Designing a nanobody against a DUF2262 domain

This site asks a binder to handle several kinds of chemistry at once. Its helices carry greasy and aromatic side chains that favor burial, while the neighboring strands mix such groups with acids and exposed backbone, which need polar partners once water is displaced.

The target is a DUF2262 domain-containing protein from Planctomycetia: MSSNLTLTVRGHTVRVLDGHYTSEGKPTSAAEQFAEKIIAKLPTIKKFATQQLLETFNDVWAEDEVDELTPEQFAANLTSPKIVLADELGAASIYFSDSDMFGGHLIDVWINKGKIADASLQG

The starting nanobody is: QVQLVESGGGLVQPGRSLRLSCAASGYPISIFTNAWYRQAPGKQRELVASIGNLGSTNYADSVKGRFTISRDNGKNTVYLQMNSLKPEDTAVYYCNVGGRSYWGQGTQVTVSS

The predicted pose of the binder on its target:
Amino acid sequence: MSSNLTLTVRGHTVRVLDGHYTSEGKPTSAAEQFAEKIIAKLPTIKKFATQQLLETFNDVWAEDEVDELTPEQFAANLTSPKIVLADELGAASIYFSDSDMFGGHLIDVWINKGKIADASLQG
Amino acid sequence: QVQLVESGGGLVQPGRSLRLSCAASGYPISIFTNAWYRQAPGKQRELVASIGNLGSTNYADSVKGRFTISRDNGKNTVYLQMNSLKPEDTAVYYCNVGGRSYWGQGTQVTVSS
Repeated sequence: MSSNLTLTVRGHTVRVLDGHYTSEGKPTSAAEQFAEKIIAKLPTIKKFATQQLLETFNDVWAEDEVDELTPEQFAANLTSPKIVLADELGAASIYFSDSDMFGGHLIDVWINKGKIADASLQG
Repeated sequence: QVQLVESGGGLVQPGRSLRLSCAASGYPISIFTNAWYRQAPGKQRELVASIGNLGSTNYADSVKGRFTISRDNGKNTVYLQMNSLKPEDTAVYYCNVGGRSYWGQGTQVTVSS
């Protein structure tokens, strides 16, 4: 019963940590509803990550001005979202592939208490 | 790429404080999740504290209220302030940037009477 579950919601992978299981080992209705809300907000989540990370990409990772990205180009490179619901209700990470913008790191957007709180590179 | 150099470990009595530093060179570390991990002999490495790009923090329950992670972006350096140290805090402490990407060599902290 303590194993982490992976499910697909509207074509998105959602990993559910232990705090969100029914006694039958399935995700709770609250967990599924939270995942649906995150999926509906994916464009906003991508915009947030872009706002936080684009300038550093253009300043440090882009080699020339021709390699710099617009906000729209940066956001389009945030692909393959994987949602991980944390044990505490209303907390989650959304991991995007960086499409090699930063050399193959994940971009982790952190939601806390239902609100987008941070965006960071992780490996 | 990022290179990490830890300092500030040592032998201290219970109840005392230490401040660990992790100076980074290369890319700015603030854009990555920064973390301190520790590993005691015979135990698995465990997360102690983490800090995100915008300063969100997370702590292991065993250190909440006693330890504080912080970062000085101008110096590209992350810190761990360790107050009210206990013998169970004895471990090698490792600085980490970006999860599995960049690790320091570790610094020993020993808390003993």

All structures and outcomes here come from computer prediction, with nothing measured at the bench. Residues are numbered sequentially along each chain, without an antibody numbering scheme. Every swap is in the binder, and each variant is compared with its parent, the best design so far.

What does Phe32Met do in the binder's first binding loop, CDR1? Prediction: binding is weaker. The parent's ring rests against the target's Trp61, His105 and Leu121. Methionine keeps Trp61 and Leu121 but loses His105, suggesting that a flexible chain covers this patch less well than a flat ring. The swap is dropped.

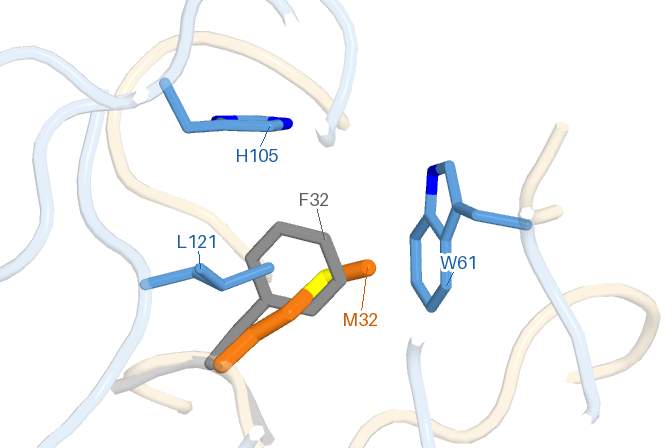
Phe32Met beside target Trp61, His105 and Leu121, with the old side chain gray, the new one orange and target residues blue. The close-ups each come from a single predicted structure, whose polar contacts are dashed; a bond that most other predictions lack is treated as absent in the text.

How does Phe32Leu+Gly52Pro, spanning CDR1 and CDR2, compare? Prediction: binding is much weaker, and the parent stays. The phenylalanine ring is gone, and rigid proline replaces a glycine that only grazes the target's Asp118 and Ser120. The variant has no reliable modelled placement, so its contacts cannot show which swap is responsible.

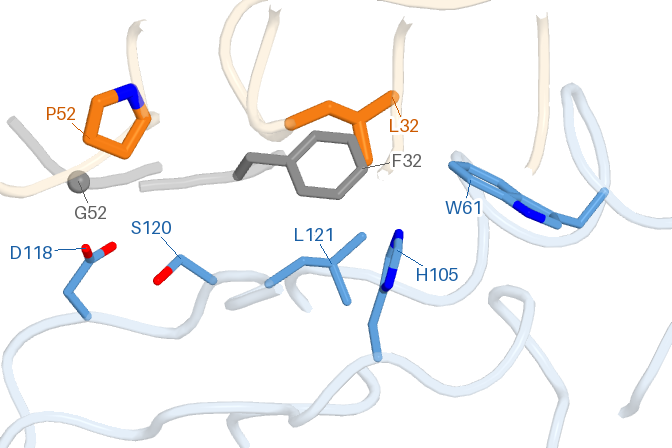
Phe32Leu+Gly52Pro with target Trp61, His105, Asp118, Ser120 and Leu121.

What about Phe32Leu alone? Prediction: binding is again much weaker, and the swap is discarded. No dependable complex emerges, so leucine is enough to cause a large setback without the proline. Being hydrophobic is apparently insufficient for filling the space beside the target's Trp61, His105 and Leu121.

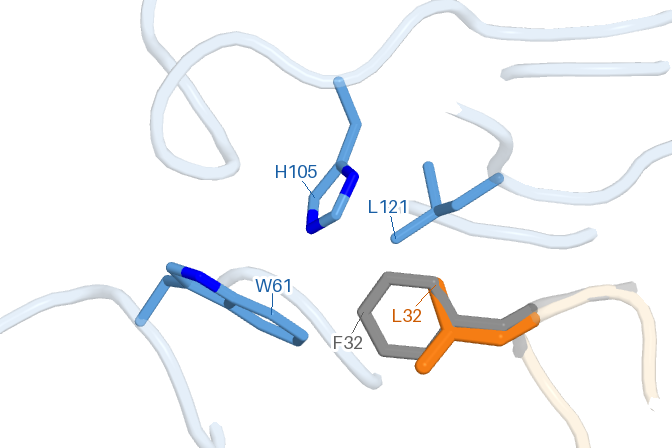
Phe32Leu with target Trp61, His105 and Leu121.

What follows from Phe32Tyr+Gly99Asn, in CDR1 and CDR3? Prediction: the pair binds more weakly and is not kept. Tyrosine retains the ring's contacts with the target's Trp61, His105 and Leu121. Asparagine hydrogen-bonds to target Gln122, which glycine scarcely reaches, and so does the binder's Thr33. These contacts do not explain the decline, and neither swap can be singled out.

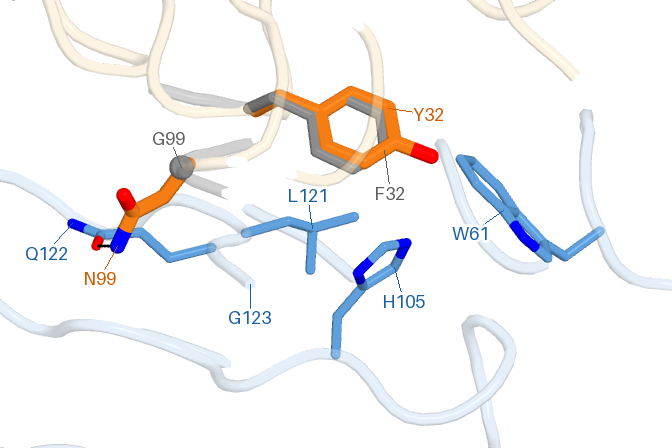
Phe32Tyr+Gly99Asn with target Trp61, His105, Leu121, Gln122 and Gly123.

How does Gly52Arg fare in CDR2? Prediction: binding is stronger, and this variant becomes the parent. Where glycine hardly meets the target, arginine forms a salt bridge with its Asp108 and lies against its Trp110 and Asp118. A long, positive side chain seems well matched to acids flanking an aromatic ring. A hydrogen bond to target Ser120 also shifts from the binder's Asn53 to its Thr33.

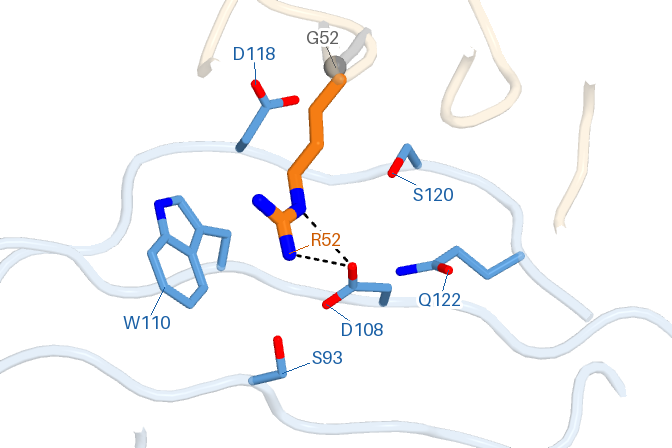
Gly52Arg with target Asp108, Trp110, Asp118 and Ser120.

What happens with Ser56Trp, further along CDR2? Prediction: binding strengthens, so Trp56 joins Arg52 in the parent. Serine hydrogen-bonds to the target's Asp118. Tryptophan gives that up, but spreads over target Trp110, Ala117 and Asp118 and hydrogen-bonds to the Ala117 backbone. The binder's Arg52 now pairs with Asp118 as well. Broader burial and the added charge pairing plausibly outweigh the lost bonds.

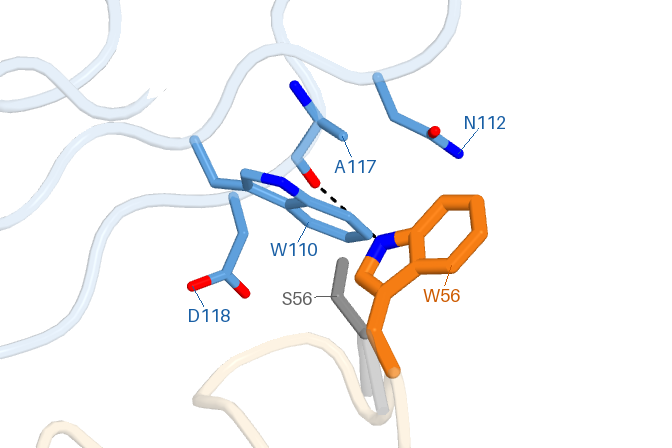
Ser56Trp with target Trp110, Asn112, Ala117 and Asp118.

What is the effect of Gly99Leu in CDR3? Prediction: binding is about the same, and the parent is retained. Glycine just brushes the target's Gly123, whereas leucine leans on its Gln122, which also gains a hydrogen bond from the binder's Thr33. A new contact need not bring a net benefit.

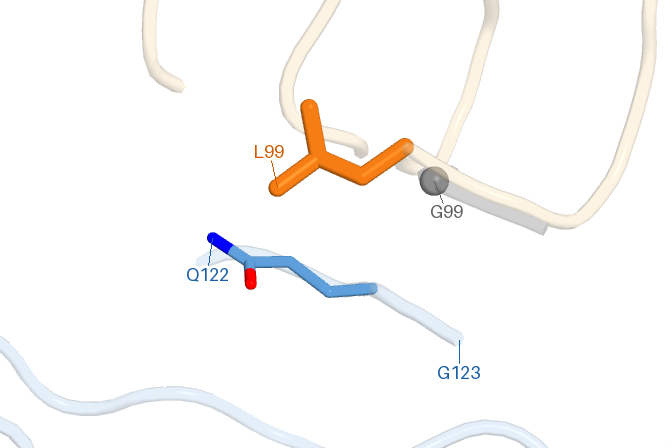
Gly99Leu with target Gln122 and Gly123.

How does Phe32Leu behave in the parent carrying Arg52 and Trp56? Prediction: binding is far weaker, and Phe32 stays. Leucine touches the target's Leu121 but reaches neither Trp61 nor His105, and the binder's Ser101 and Tyr102 also lose contacts with His105. The ring probably helps seat the neighboring loop as well as filling its own space.

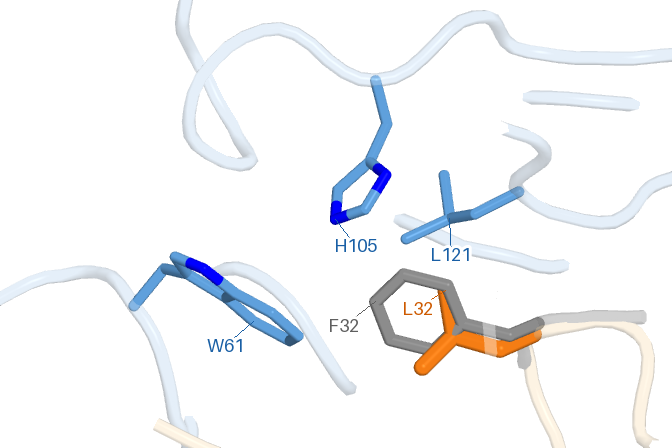
Phe32Leu with target Trp61, His105 and Leu121.

What does Pro28Asp do in CDR1? Prediction: binding weakens sharply, leaving the parent in place. Proline nestles against the target's Val60 and Trp61, while aspartate only skims its Thr56. The binder's Tyr27 loses Val60 and its Ile31 loses Trp61. A charge likely suits this greasy helix poorly, and the loop may also miss proline's rigidity.

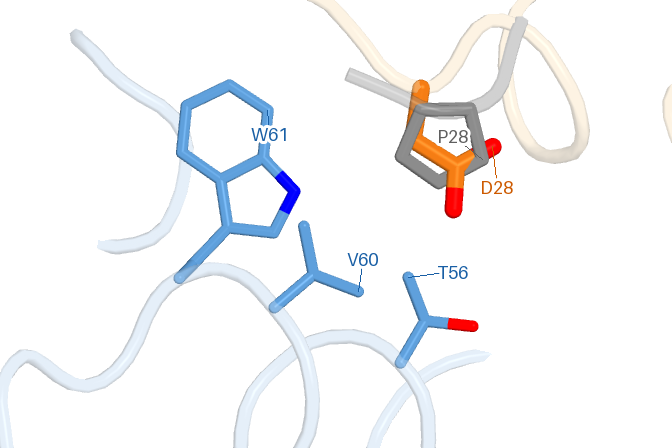
Pro28Asp with target Thr56, Val60 and Trp61.

Where does Arg52Leu+Trp56Ile lead in CDR2? Prediction: binding is weaker, and both swaps are dropped. Leucine touches the target's Asp118 but cannot form arginine's salt bridges. Isoleucine keeps only target Ala117, without tryptophan's hydrogen bond, and neither new residue reaches target Trp110. Smaller aliphatic groups seem a poorer match here, though the cost cannot be divided between them.

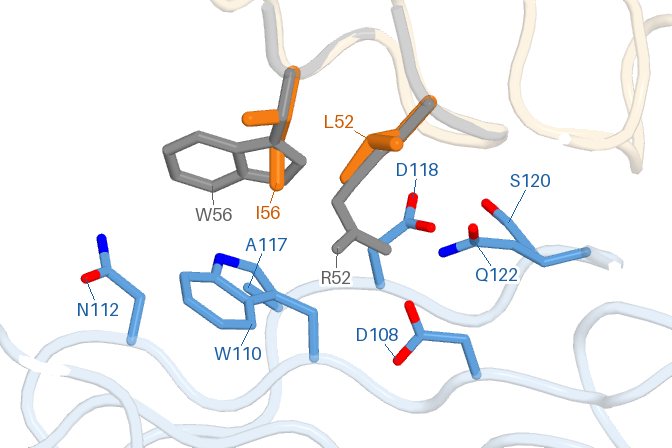
Arg52Leu+Trp56Ile with target Asp108, Trp110, Ala117 and Asp118.

What comes of Leu54Asp+Tyr102Arg, in CDR2 and CDR3? Prediction: binding is much weaker, so the parent stands. In the parent, Leu54 sits against the target's Gln52 and Asp118, and Tyr102 touches and hydrogen-bonds to its His105. The variant cannot be placed with confidence. Repulsion between the new aspartate and Asp118 is plausible, but either swap could contribute.

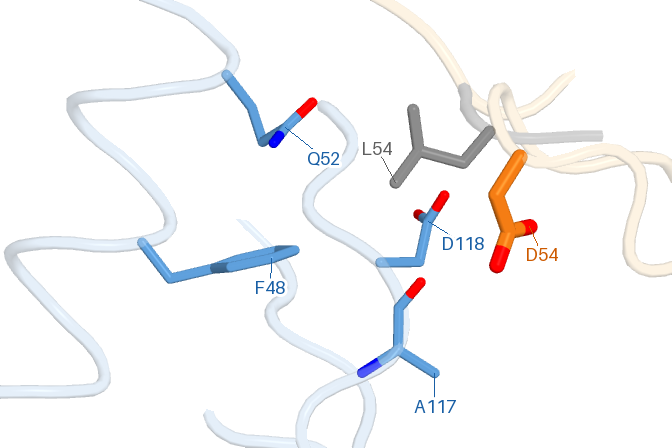
Leu54Asp with target Phe48, Gln52, Ala117 and Asp118, the variant overlaid on the earlier design's pose.

How does Thr33Ile+Gly99Leu, in CDR1 and CDR3, perform? Prediction: the pair binds more strongly, and both swaps enter the parent. Isoleucine preserves threonine's backbone hydrogen bond with the target's Leu121 and its contact with Gln122, and adds packing against target Ser120. Leucine again meets Gln122. Since Gly99Leu alone makes no clear difference to the same parent, the gain probably comes from isoleucine's fuller coverage of the strand, alone or together with leucine.

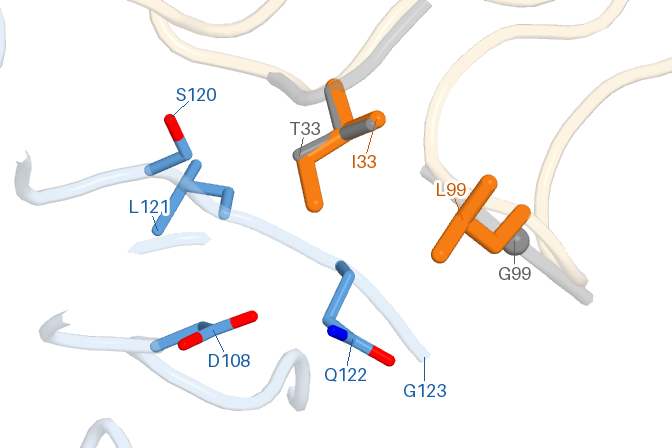
Thr33Ile+Gly99Leu with target Ser120, Leu121, Gln122 and Gly123.

What does Arg52Gly, restoring the original CDR2 residue, do? Prediction: binding is weaker, so Arg52 remains. The salt bridges to the target's Asp108 and Asp118 vanish, along with arginine's packing on its Trp110. The binder's Gly55 and Trp56 gain backbone hydrogen bonds to Asp118, but these apparently cannot compensate. Arginine thus matters in this parent too.

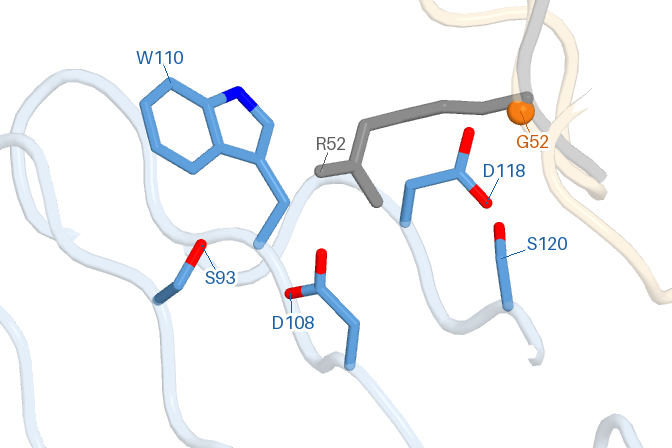
Arg52Gly with target Asp108, Trp110, Asp118 and Ser120.

How does Tyr102Asp play out in CDR3? Prediction: binding is essentially unchanged, and the swap is not adopted. Tyrosine's packing and hydrogen bond with the target's His105 disappear, and aspartate finds no lasting partner. The binder's Ser101 also loses its bond to His105, while its Arg100 moves against that ring. The tyrosine appears dispensable, perhaps because the loop can rearrange.

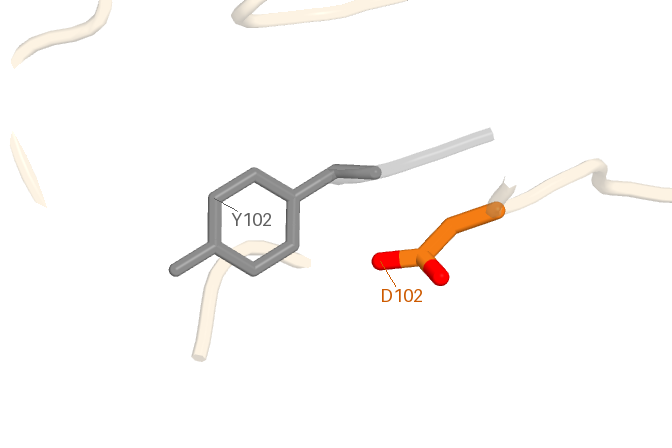
Tyr102Asp, with the old binder overlaid on the new pose and no target residue near enough to draw.

What changes with Asn53Lys in CDR2? Prediction: binding holds about level, and the parent is kept. Lysine reaches the target's helix, touching Gln52 and Leu53 and hydrogen-bonding to Gln52. It gives up asparagine's packing on target Ser120 and its bond to the backbone of target Ala119. The binder's backbone bonds to Asp118 and Ser120 persist, so this looks like an even trade.

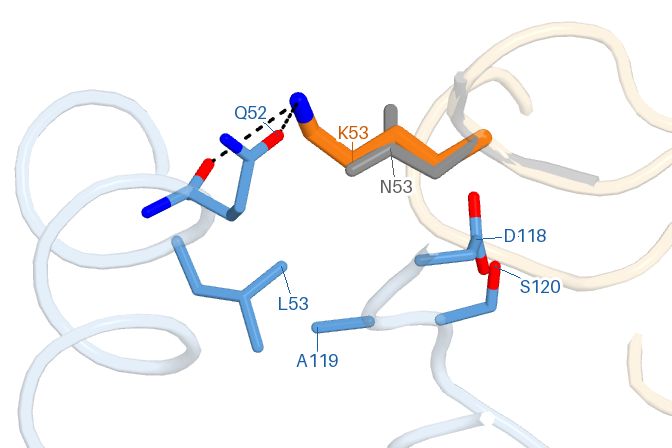
Asn53Lys with target Gln52, Leu53, Asp118, Ala119 and Ser120.

What does Tyr27Glu do in CDR1? Prediction: binding shows no clear change, and Tyr27 stays. Tyrosine contacts the target's Val60 and Trp61, whereas glutamate retains only Trp61. This position accepts an acid far better than its neighbor 28, perhaps because the charge can remain in water.

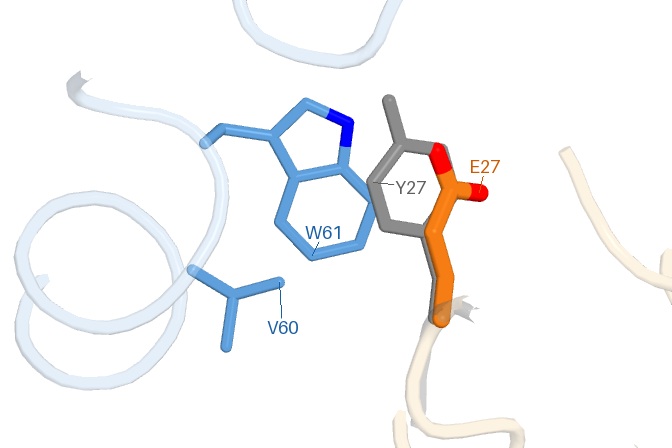
Tyr27Glu with target Val60 and Trp61.

The best design overall carries Thr33Ile+Gly52Arg+Ser56Trp+Gly99Leu. Its predicted binding is much stronger than that of the starting nanobody, and its interface is modelled with confidence.

Its sequence is: QVQLVESGGGLVQPGRSLRLSCAASGYPISIFINAWYRQAPGKQRELVASIRNLGWTNYADSVKGRFTISRDNGKNTVYLQMNSLKPEDTAVYYCNVGLRSYWGQGTQVTVSS

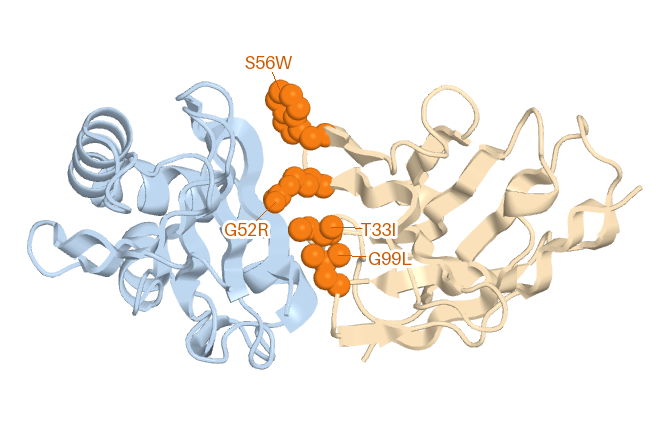
The whole final complex, with the target pale blue, the binder pale orange and side chains that differ from the start as orange spheres.

For this target, the predictions favor close nonpolar packing by CDR1. The binder's Pro28 covers target Val60 and Trp61, and its Phe32 spans target Trp61, His105 and Leu121. Binder Ile31 also lies in this patch, though it is never varied. Binder Ile31 and Ile33 make backbone hydrogen bonds with target Leu121, and Ile33, tested only with Leu99, adds a nonpolar cover over target Ser120 and Gln122.

Around the target's Asp108, Trp110, Ala117 and Asp118, the predictions favor a long, positive arginine at binder position 52 and a broad tryptophan ring at 56. Binder positions 27, 53, 99 and 102 look more forgiving, each accepting a very different side chain with little predicted change.

The predictions argue against leucine or methionine at binder position 32, aspartate at 28, and stripping the arginine from 52. The pairs Phe32Tyr+Gly99Asn, Arg52Leu+Trp56Ile and Leu54Asp+Tyr102Arg are also disfavored, although the share of each swap is unresolved.